Designing a minibinder against Galdieria ferroxidase

Target, ferroxidase from Galdieria: MITKLFCYDSVAKRYSNSLIRSFSSGILQSKQKFSTNTLSSPQQATAENWSEQDYILQADKTLEDLYDCLAEQGYEKVPNFDVELSQGVLTFKLDENRTYVLNTQRPNRQLWLSSPFSGPWRFSWNFTQREWKSTRTGIQLRTLLNEELKGLVGIHIPPEEVS

Starting binder: DDEDEFEKLAKQFKKIAEKVDKSDEEAEEFRDMFTESIENAQDLKQKAALLKNYLKNFKNFIKAKQ

Here is the predicted structure of the unmutated complex.
């Protein structure tokens, strides 16, 4: 009965106006005059042209690549290892007490990490270096994971693949 | 049932979060990050999965500060 305070319905209602405002702002700005049609050139993702869908694709690719890397190594190297990726949430367990959670956070266009060793982290996409970097220290997501996992269980997390 | 599991886990989270010292900025940030992740999850199944896994890390984080 009392758990309704954390019910997603009341929380989702609070944030629905925020999502609508963000979406409407993007639409209203697009009514500005556009230039005459110029020859199209290859588009590169930047902060100015990075849509929510572009963020979702990049974030999901990162989670999928990490899932594959962890699944290839973890079940072989770590007793009772488990890894799961569902709906923008990557979870992997080194044991019953050591669980990593890495999830997408669409309103901030970030990836958020809960490490059982180092606590909470937030990562933003760096467009120049094309990698997820901590908002607190600037460390790359994959570097942080590699440093923690290599020393503990011998799992290697390679740098972000750009091509 | 996903709704029953979510309610059970949310109750546990609330109890632990109420024990967070307001002067502990790191614990407050972890609580806020956790809450915002749940708020922005797409459905009840995702919310329950996040609650289950974050709650364990949050419990351990709070214990380490005692």
């Amino acid at each position: 009965m009392i758990t309704k305070l954390f019910c997603y319905d009341s929380v989702a209602k609070r944030y629905s106006n925020s999502l609508i405002r963000s979406f409407s702002s993007g639409i209203l700005q697009s009514k500005q005059k556009f230039s005459t049609n110029t020859l199209s050139s290859p588009q590169q993702a930047t902060a100015e042209n990075w849509s929510e869908q572009d963020y979702i694709l990049q974030a999901d690719k990162t989670l999928e690549d990490l899932y594959d890397c962890l699944a290839e190594q973890g079940y072989e190297k770590v007793p009772n290892f488990d890894v799961e990726l569902s709906q923008g949430v990557l979870t992997f367990k080194l044991d019953e007490n050591r669980t990593y959670v890495l999830n997408t956070q669409r309103p901030n266009r970030q990836l958020w990490l809960s490490s059982p060793f180092s606590g909470p982290w937030r990562f933003s996409w760096n467009f120049t270096q094309r990698e997820w970097k901590s908002t607190r220290t600037g460390i790359q997501l994959r570097t942080l994971l590699n440093e923690e996992l290599k020393g503990l269980v011998g799992i290697h997390i390679p740098p972000e693949e750009v091509s | 049932d996903d709704e029953d599991e979510f309610e059970k886990l949310a109750k546990q989270f609330k109890k632990i979060a109420e024990k967070v010292d307001k002067s502990d900025e790191e614990a407050e940030e972890f609580r806020d990050m956790f809450t915002e992740s749940i708020e922005n999850a797409q459905d009840l199944k995702q919310k329950a999965a996040l609650l289950k896994n974050y709650l364990k890390n949050f419990k351990n984080f709070i214990k380490a500060k005692q």

Every structure and effect described here is predicted, and none comes from measurement.

1. Q: With the starting binder as the baseline, what do Leu50Lys and Asn60Tyr do in helix 3? A: Predicted affinity is lower, and the baseline stays. Binder Leu50 rests against target Val89, while binder Asn60 grazes target Asn97. The variant cannot be placed reliably, so its contacts are unknown. A charge beside a hydrophobic valine is a plausible cost, but either edit could be responsible.

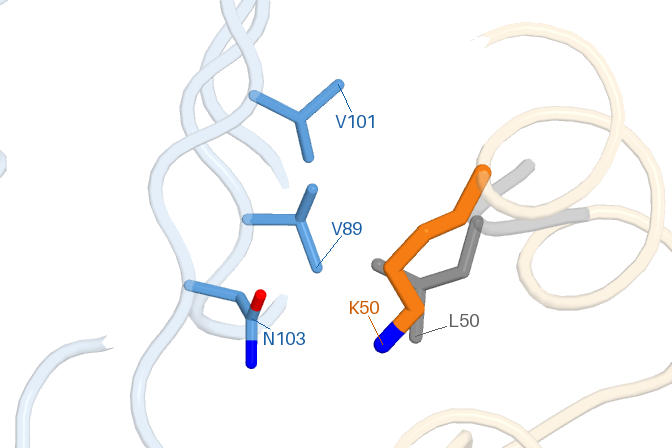
Leu50Lys is shown with the old side chain in gray, the new one in orange, and target Val89, Val101 and Asn103 in blue. Here and below, any dashes link polar atoms that lie close in one sampled model; the discussion ignores those that don't recur across predictions.

2. Q: How does Phe13Ile fare in helix 1? A: It is expected to reduce affinity and is dropped. The binder's phenylalanine lies against target Phe6, an aromatic pairing that a smaller, branched isoleucine may not reproduce. That reading is tentative, because the variant's placement is uncertain.

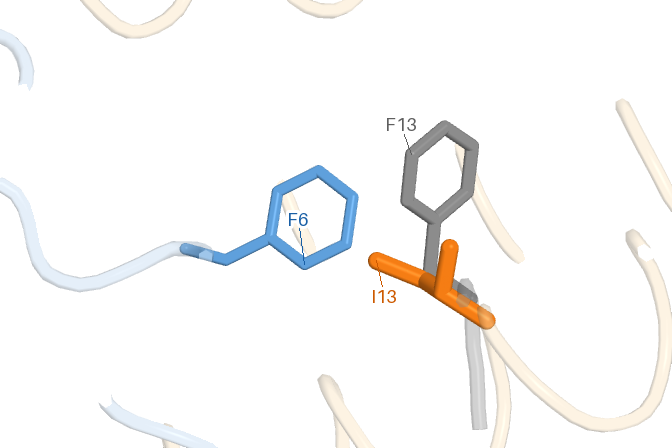
Phe13Ile is shown with target Phe6, the variant overlaid on the earlier design's pose.

3. Q: What follows from Glu3Pro in helix 1 and Glu39His in helix 2? A: Predicted affinity is about the same, and neither edit is kept. Position 3 has no lasting contact before or after. Binder Glu39 touches target Val11 and hydrogen-bonds to target Tyr15, whereas histidine holds neither in the repositioned binder. Those contacts therefore seem dispensable.

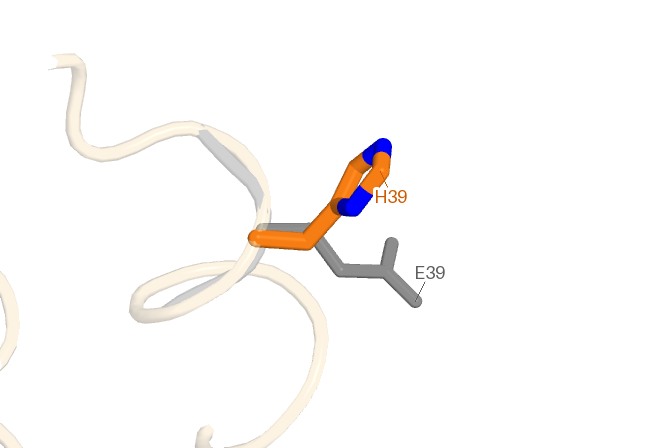
Glu39His is shown with the old binder overlaid on the new pose.

4. Q: What about Glu3Ser with Phe6Leu, both in helix 1? A: The predicted effect is neutral, so the baseline stands. The binder moves, but neither position engages the target consistently in either design, which may explain why smaller side chains are tolerated.

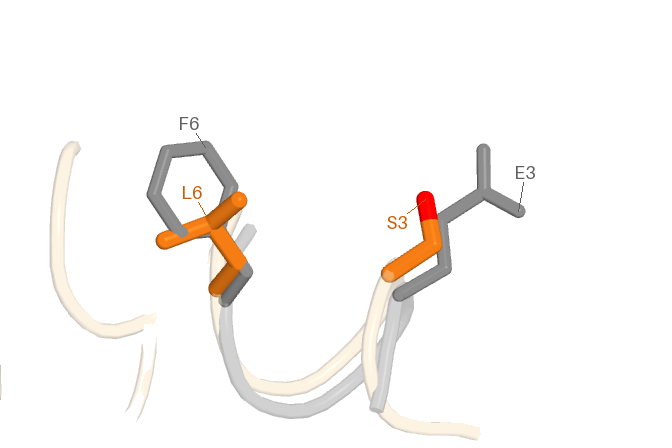
Phe6Leu and Glu3Ser are shown with the old binder superimposed on the new pose.

5. Q: What does Glu26Leu do in helix 2? A: It is predicted to boost binding and joins the baseline. The glutamate has no regular partner, but leucine settles against target Pro120 as the binder adjusts its position. Proline's ring offers a nonpolar surface, which probably suits leucine better than a charged carboxylate.

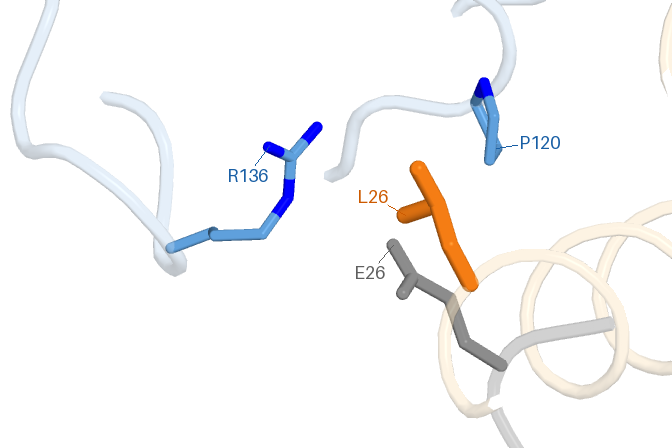
Glu26Leu is shown with target Pro120 and Arg136.

6. Q: How does Phe30Ile, a turn further along helix 2, compare? A: It is predicted to destabilize the complex and is discarded. Binder Phe30 spans target Ser114, Gly119 and Pro120, while isoleucine reaches only the proline, suggesting that the broad ring covers this stretch better. As the binder resettles, its Asn53 leaves target Thr99 and its Tyr54 leaves target Val101. New contacts, including a salt bridge from binder Glu29 to target Arg136, apparently do not compensate.

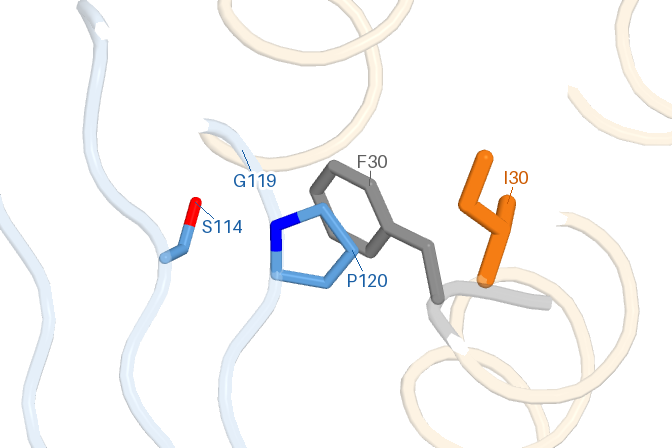
Phe30Ile is shown with target Ser114, Gly119 and Pro120.

7. Q: What is the effect of Leu44Val in helix 3? A: Predicted affinity is essentially unchanged, and leucine stays. Although the binder sits differently, neither side chain keeps hold of the target, so shortening this one seems to cost little.

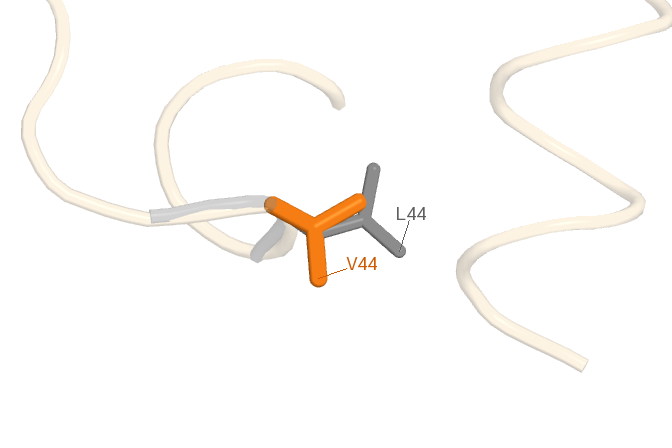
Leu44Val is shown with the old binder overlaid on the new pose.

8. Q: What do Ala49Leu and Asn60Gln do together in helix 3? A: They are expected to enhance affinity, and both enter the baseline. Leucine reaches target Val89, where alanine makes no lasting contact, while position 60 only brushes target Asn97 with either amide. Added hydrophobic contact is a reasonable explanation, though the edits are not separated. The binder also moves, its Glu29 forming a salt bridge with target Arg136 and its Asn53 leaving target Thr99.

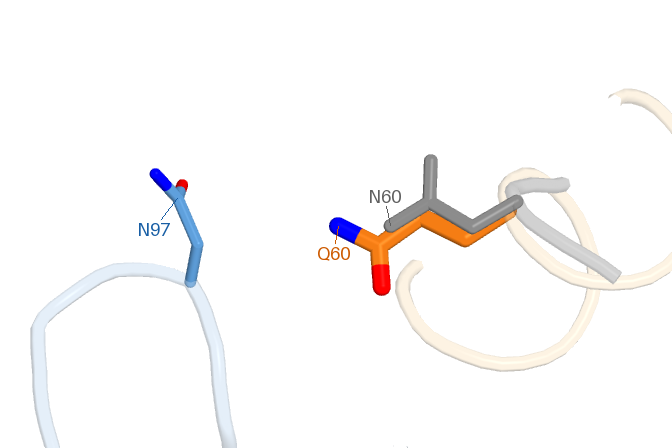
Asn60Gln is shown with target Asn97.

9. Q: How does Ala64Tyr fare near the end of helix 3? A: The predicted effect is negative, so alanine remains. Neither residue contacts the target consistently, leaving no local explanation. In the altered pose, binder Glu29 trades its salt bridge with target Arg136 for contact with target Pro120, and binder Asn40 loses target Gln105, so the cost may be indirect.

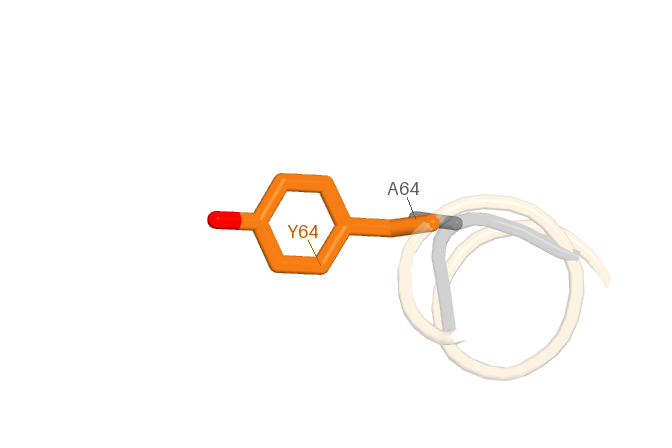
Ala64Tyr is shown with the old binder superimposed on the new pose.

10. Q: What comes of Gln46Val and Asn53Phe in helix 3? A: Predicted binding is about level, and neither is adopted. Binder Asn53 touches target Val101, and phenylalanine extends that to target Thr91, Lys93 and Thr99. Binder Gln46 meets target Val89 and hydrogen-bonds to the backbone of target Gln87, whereas valine, with no polar side-chain group, merely leans on that glutamine. The salt bridge to target Arg136 also goes, so gains and losses may cancel.

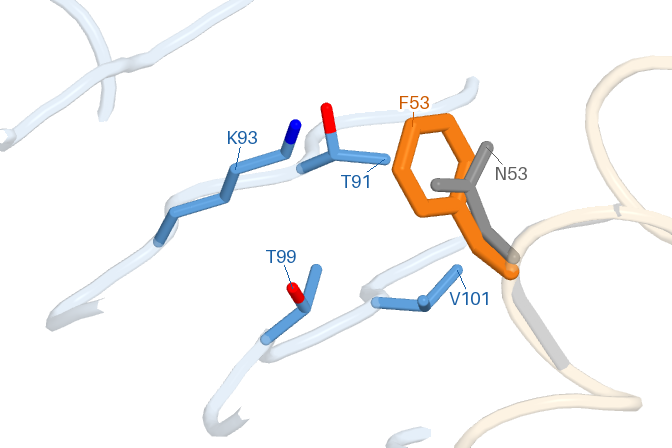
Asn53Phe is shown with target Thr91, Lys93, Thr99 and Val101, the old binder overlaid on the new pose.

11. Q: What happens with Asp43Asn in the loop before helix 3 and Tyr54Trp within that helix? A: Predicted affinity is higher, and this variant becomes the baseline. Binder Asn43 hydrogen-bonds to target Gln87, which aspartate only skims. Tryptophan keeps tyrosine's contacts with target Val101 and Ser114 and its hydrogen bond to target Asn103, and adds target Trp112 and Leu113. Its larger ring offers more surface while retaining a hydrogen-bond donor. Either edit may contribute, as may a repositioning that brings binder Gln42 against target Arg106.

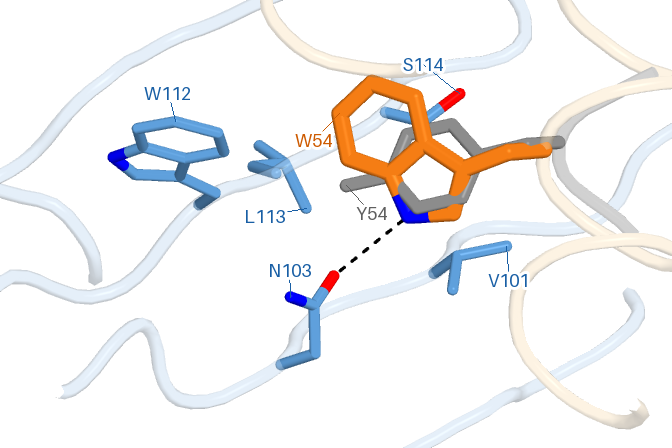
Tyr54Trp is shown with target Val101, Asn103, Trp112, Leu113 and Ser114.

12. Q: What does Phe30Leu do in helix 2? A: It is predicted to diminish binding and is set aside. Leucine retains target Ser114 and Pro120 but misses Gly119. The binder shifts, its Trp54 losing target Trp112 and Leu113 and its Lys56 losing a hydrogen bond to the backbone of target Glu96. Together with the isoleucine result, this suggests that position 30 benefits from a flat aromatic ring beyond hydrophobicity alone.

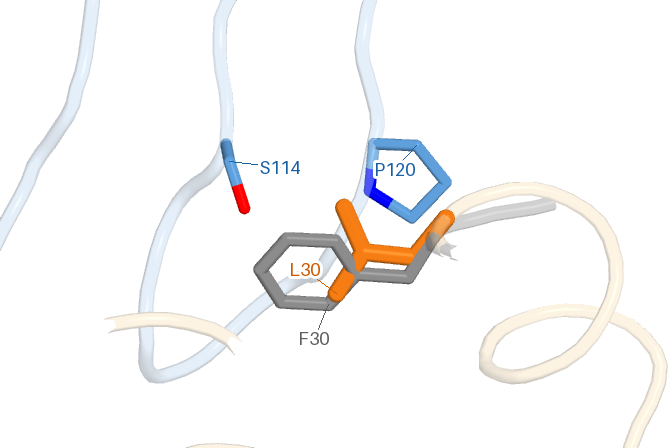
Phe30Leu is shown with target Ser114 and Pro120, the old binder overlaid on the new pose.

13. Q: How do Asn53Ile and Phe61Tyr fare in helix 3? A: They are expected to reduce affinity, and the baseline holds. Isoleucine adds target Thr99 to asparagine's contacts with target Thr91 and Val101, but tyrosine gives up phenylalanine's contact with target Gly119. With the binder displaced, some contacts form elsewhere, while its Gln42 leaves target Arg106 and its Lys45 and Gln46 no longer lie against target Gln87. The losses may outweigh the gains, though neither edit can be singled out.

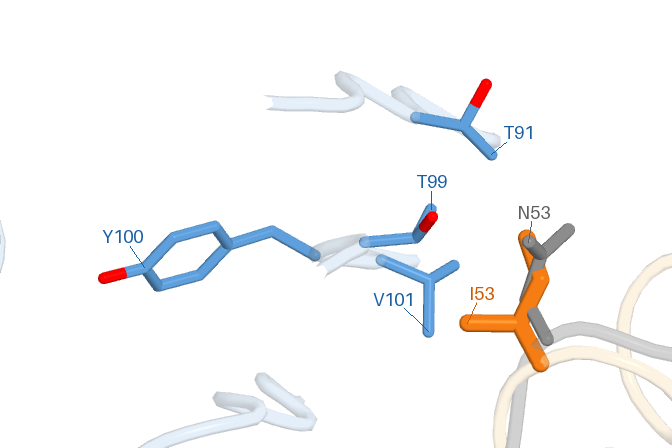
Asn53Ile is shown with target Thr91, Thr99, Tyr100 and Val101, the old binder superimposed on the new pose.

14. Q: What is the effect of Trp54Phe in helix 3? A: Predicted affinity is much lower, so tryptophan stays. Phenylalanine still meets target Val101 and Ser114, but it loses target Trp112 and Leu113, and its ring cannot hydrogen-bond to target Asn103. Tyrosine and tryptophan both make that bond, so this site probably rewards a polar group as well as a large ring.

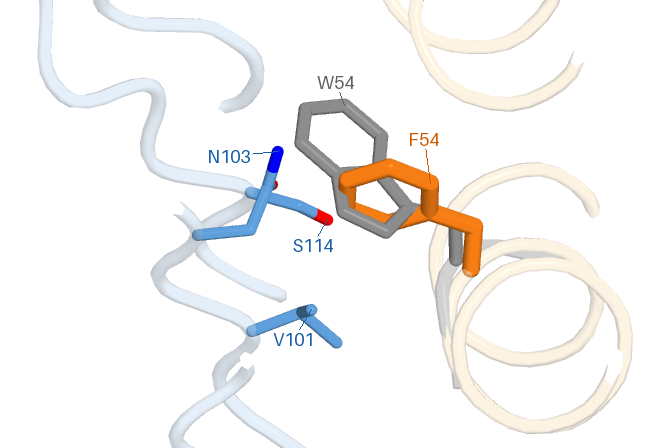
Trp54Phe is shown with target Val101, Asn103 and Ser114, the old binder overlaid on the new pose.

15. Q: What about the neighboring helix 3 edits Leu49Tyr and Leu50His? A: The predicted effect is strongly negative, and both are dropped. In this baseline, binder Leu49 lies against target Ser86 and Gln87, whereas tyrosine only grazes target Glu84, Val89 and Thr91. Histidine keeps binder Leu50's partners, target Val89 and Asn103, but may suit the valine poorly, as lysine may have. The binder also moves, separating its Leu26 from target Pro120 and breaking the bond from its Asn43 to target Gln87. Each edit's share is unknown.

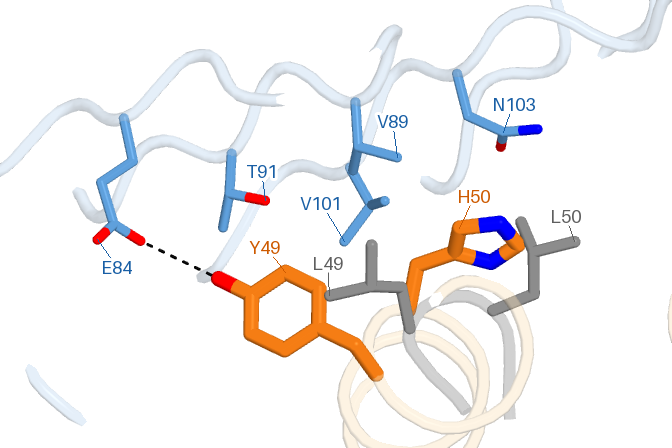
Leu49Tyr and Leu50His are shown with target Glu84, Val89, Thr91, Val101 and Asn103, the old binder overlaid on the new pose.

16. Q: What does Ser37Asn do in helix 2? A: It is predicted to stabilize the complex and is carried into the baseline. Serine only just reaches target Asn103, Gln105 and Trp112. Asparagine hydrogen-bonds to the first two and rests against the tryptophan, probably because its longer amide can both donate and accept bonds among the target's own amides. In the adjusted pose, binder Phe6 also meets target Tyr8.

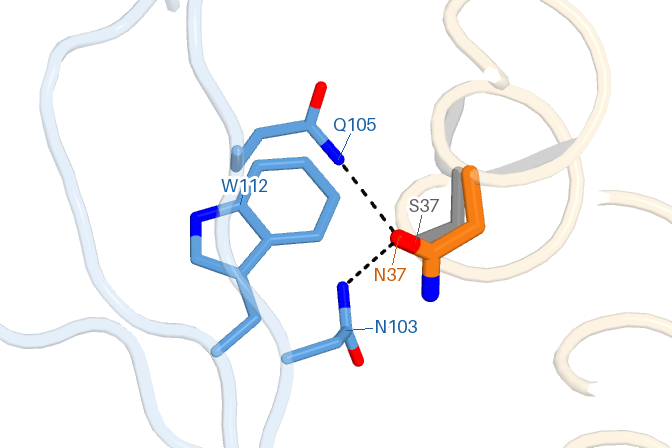
Ser37Asn is shown with target Asn103, Gln105 and Trp112, the old binder superimposed on the new pose.

17. Q: How does Gln42Glu fare in the loop between helices 2 and 3? A: The predicted effect is neutral, and glutamine is retained. Both side chains lie against target Arg106, and glutamate adds a salt bridge as the binder resettles. The cost of drawing charged groups out of water may offset their attraction.

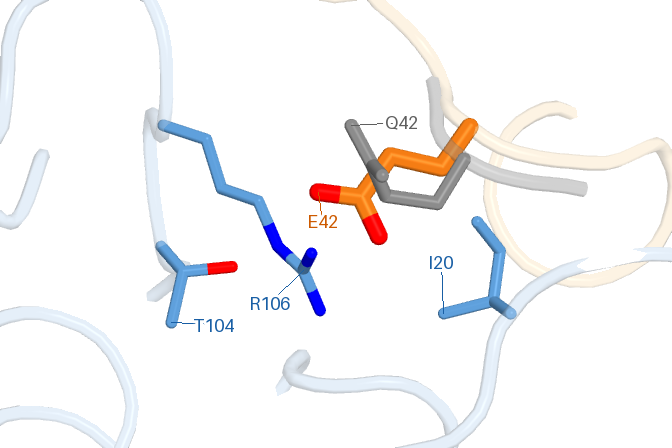
Gln42Glu is shown with target Ile20, Thr104 and Arg106.

18. Q: What follows from Ala27Leu in helix 2 with Ala64Tyr in helix 3? A: The pair is predicted to diminish binding greatly, and both alanines stay. Neither position has a lasting target contact before or after, although the binder moves and its Phe6 leaves target Tyr8. The contacts do not explain so large an effect. Ala64Tyr alone is unfavorable on an earlier baseline, and the added bulk may disturb how the binder's helices fit together.

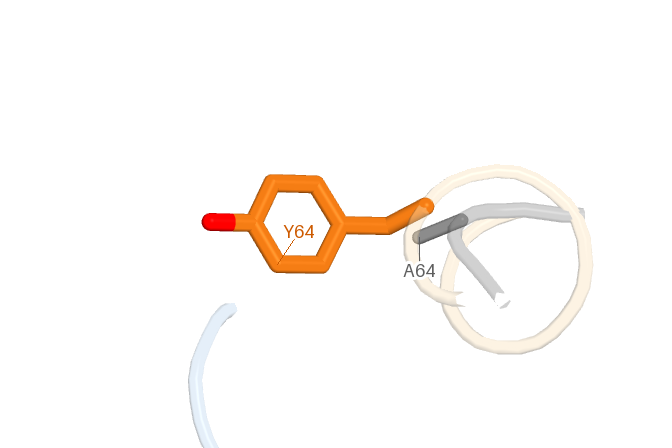
Ala64Tyr is shown with the old binder overlaid on the new pose.

The best design overall is variant 16, with predicted affinity far higher than that of the starting binder. It carries Glu26Leu, Ser37Asn, Asp43Asn, Ala49Leu, Tyr54Trp and Asn60Gln.

Final binder: DDEDEFEKLAKQFKKIAEKVDKSDELAEEFRDMFTENIENAQNLKQKALLLKNWLKNFKQFIKAKQ

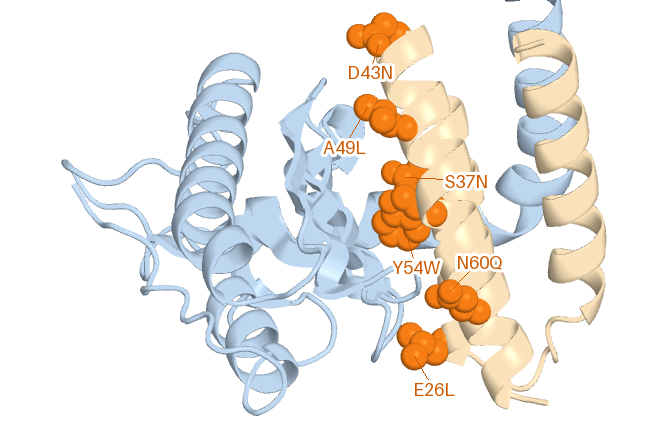
The whole final complex is shown with the target in pale blue, the binder in pale orange, and side chains that differ from the start as orange spheres.

For this target, the predictions favor a binder whose helices 2 and 3 cover the strands bearing target Val89, Val101, Asn103 and Trp112 to Ser114, along with the loop at target Gly119 and Pro120. Single edits give the clearest preferences. Binder position 54 favors a large ring that can hydrogen-bond to target Asn103, as tryptophan does, and position 37 favors an amide that reaches target Asn103 and Gln105. Beside target Pro120, the preferred binder residues are an aromatic Phe30 and a nonpolar Leu26.

Paired edits give less direct support to binder Leu49 and Leu50 against target Val89, binder Asn43 bonding to target Gln87, and binder Gln60, which in the final model hydrogen-bonds to the backbone of target Asn97. Binder Phe13, which ends up against target Tyr15, also appears worth keeping.

The predictions argue against aliphatic replacements at binder position 30, phenylalanine at 54 and tyrosine at 64. More tentatively, they disfavor polar or charged residues at 50 and extra bulk at 27. An added salt bridge or a wider patch of contact does not by itself raise predicted affinity, so each local gain is best weighed against what changes across the rest of the interface.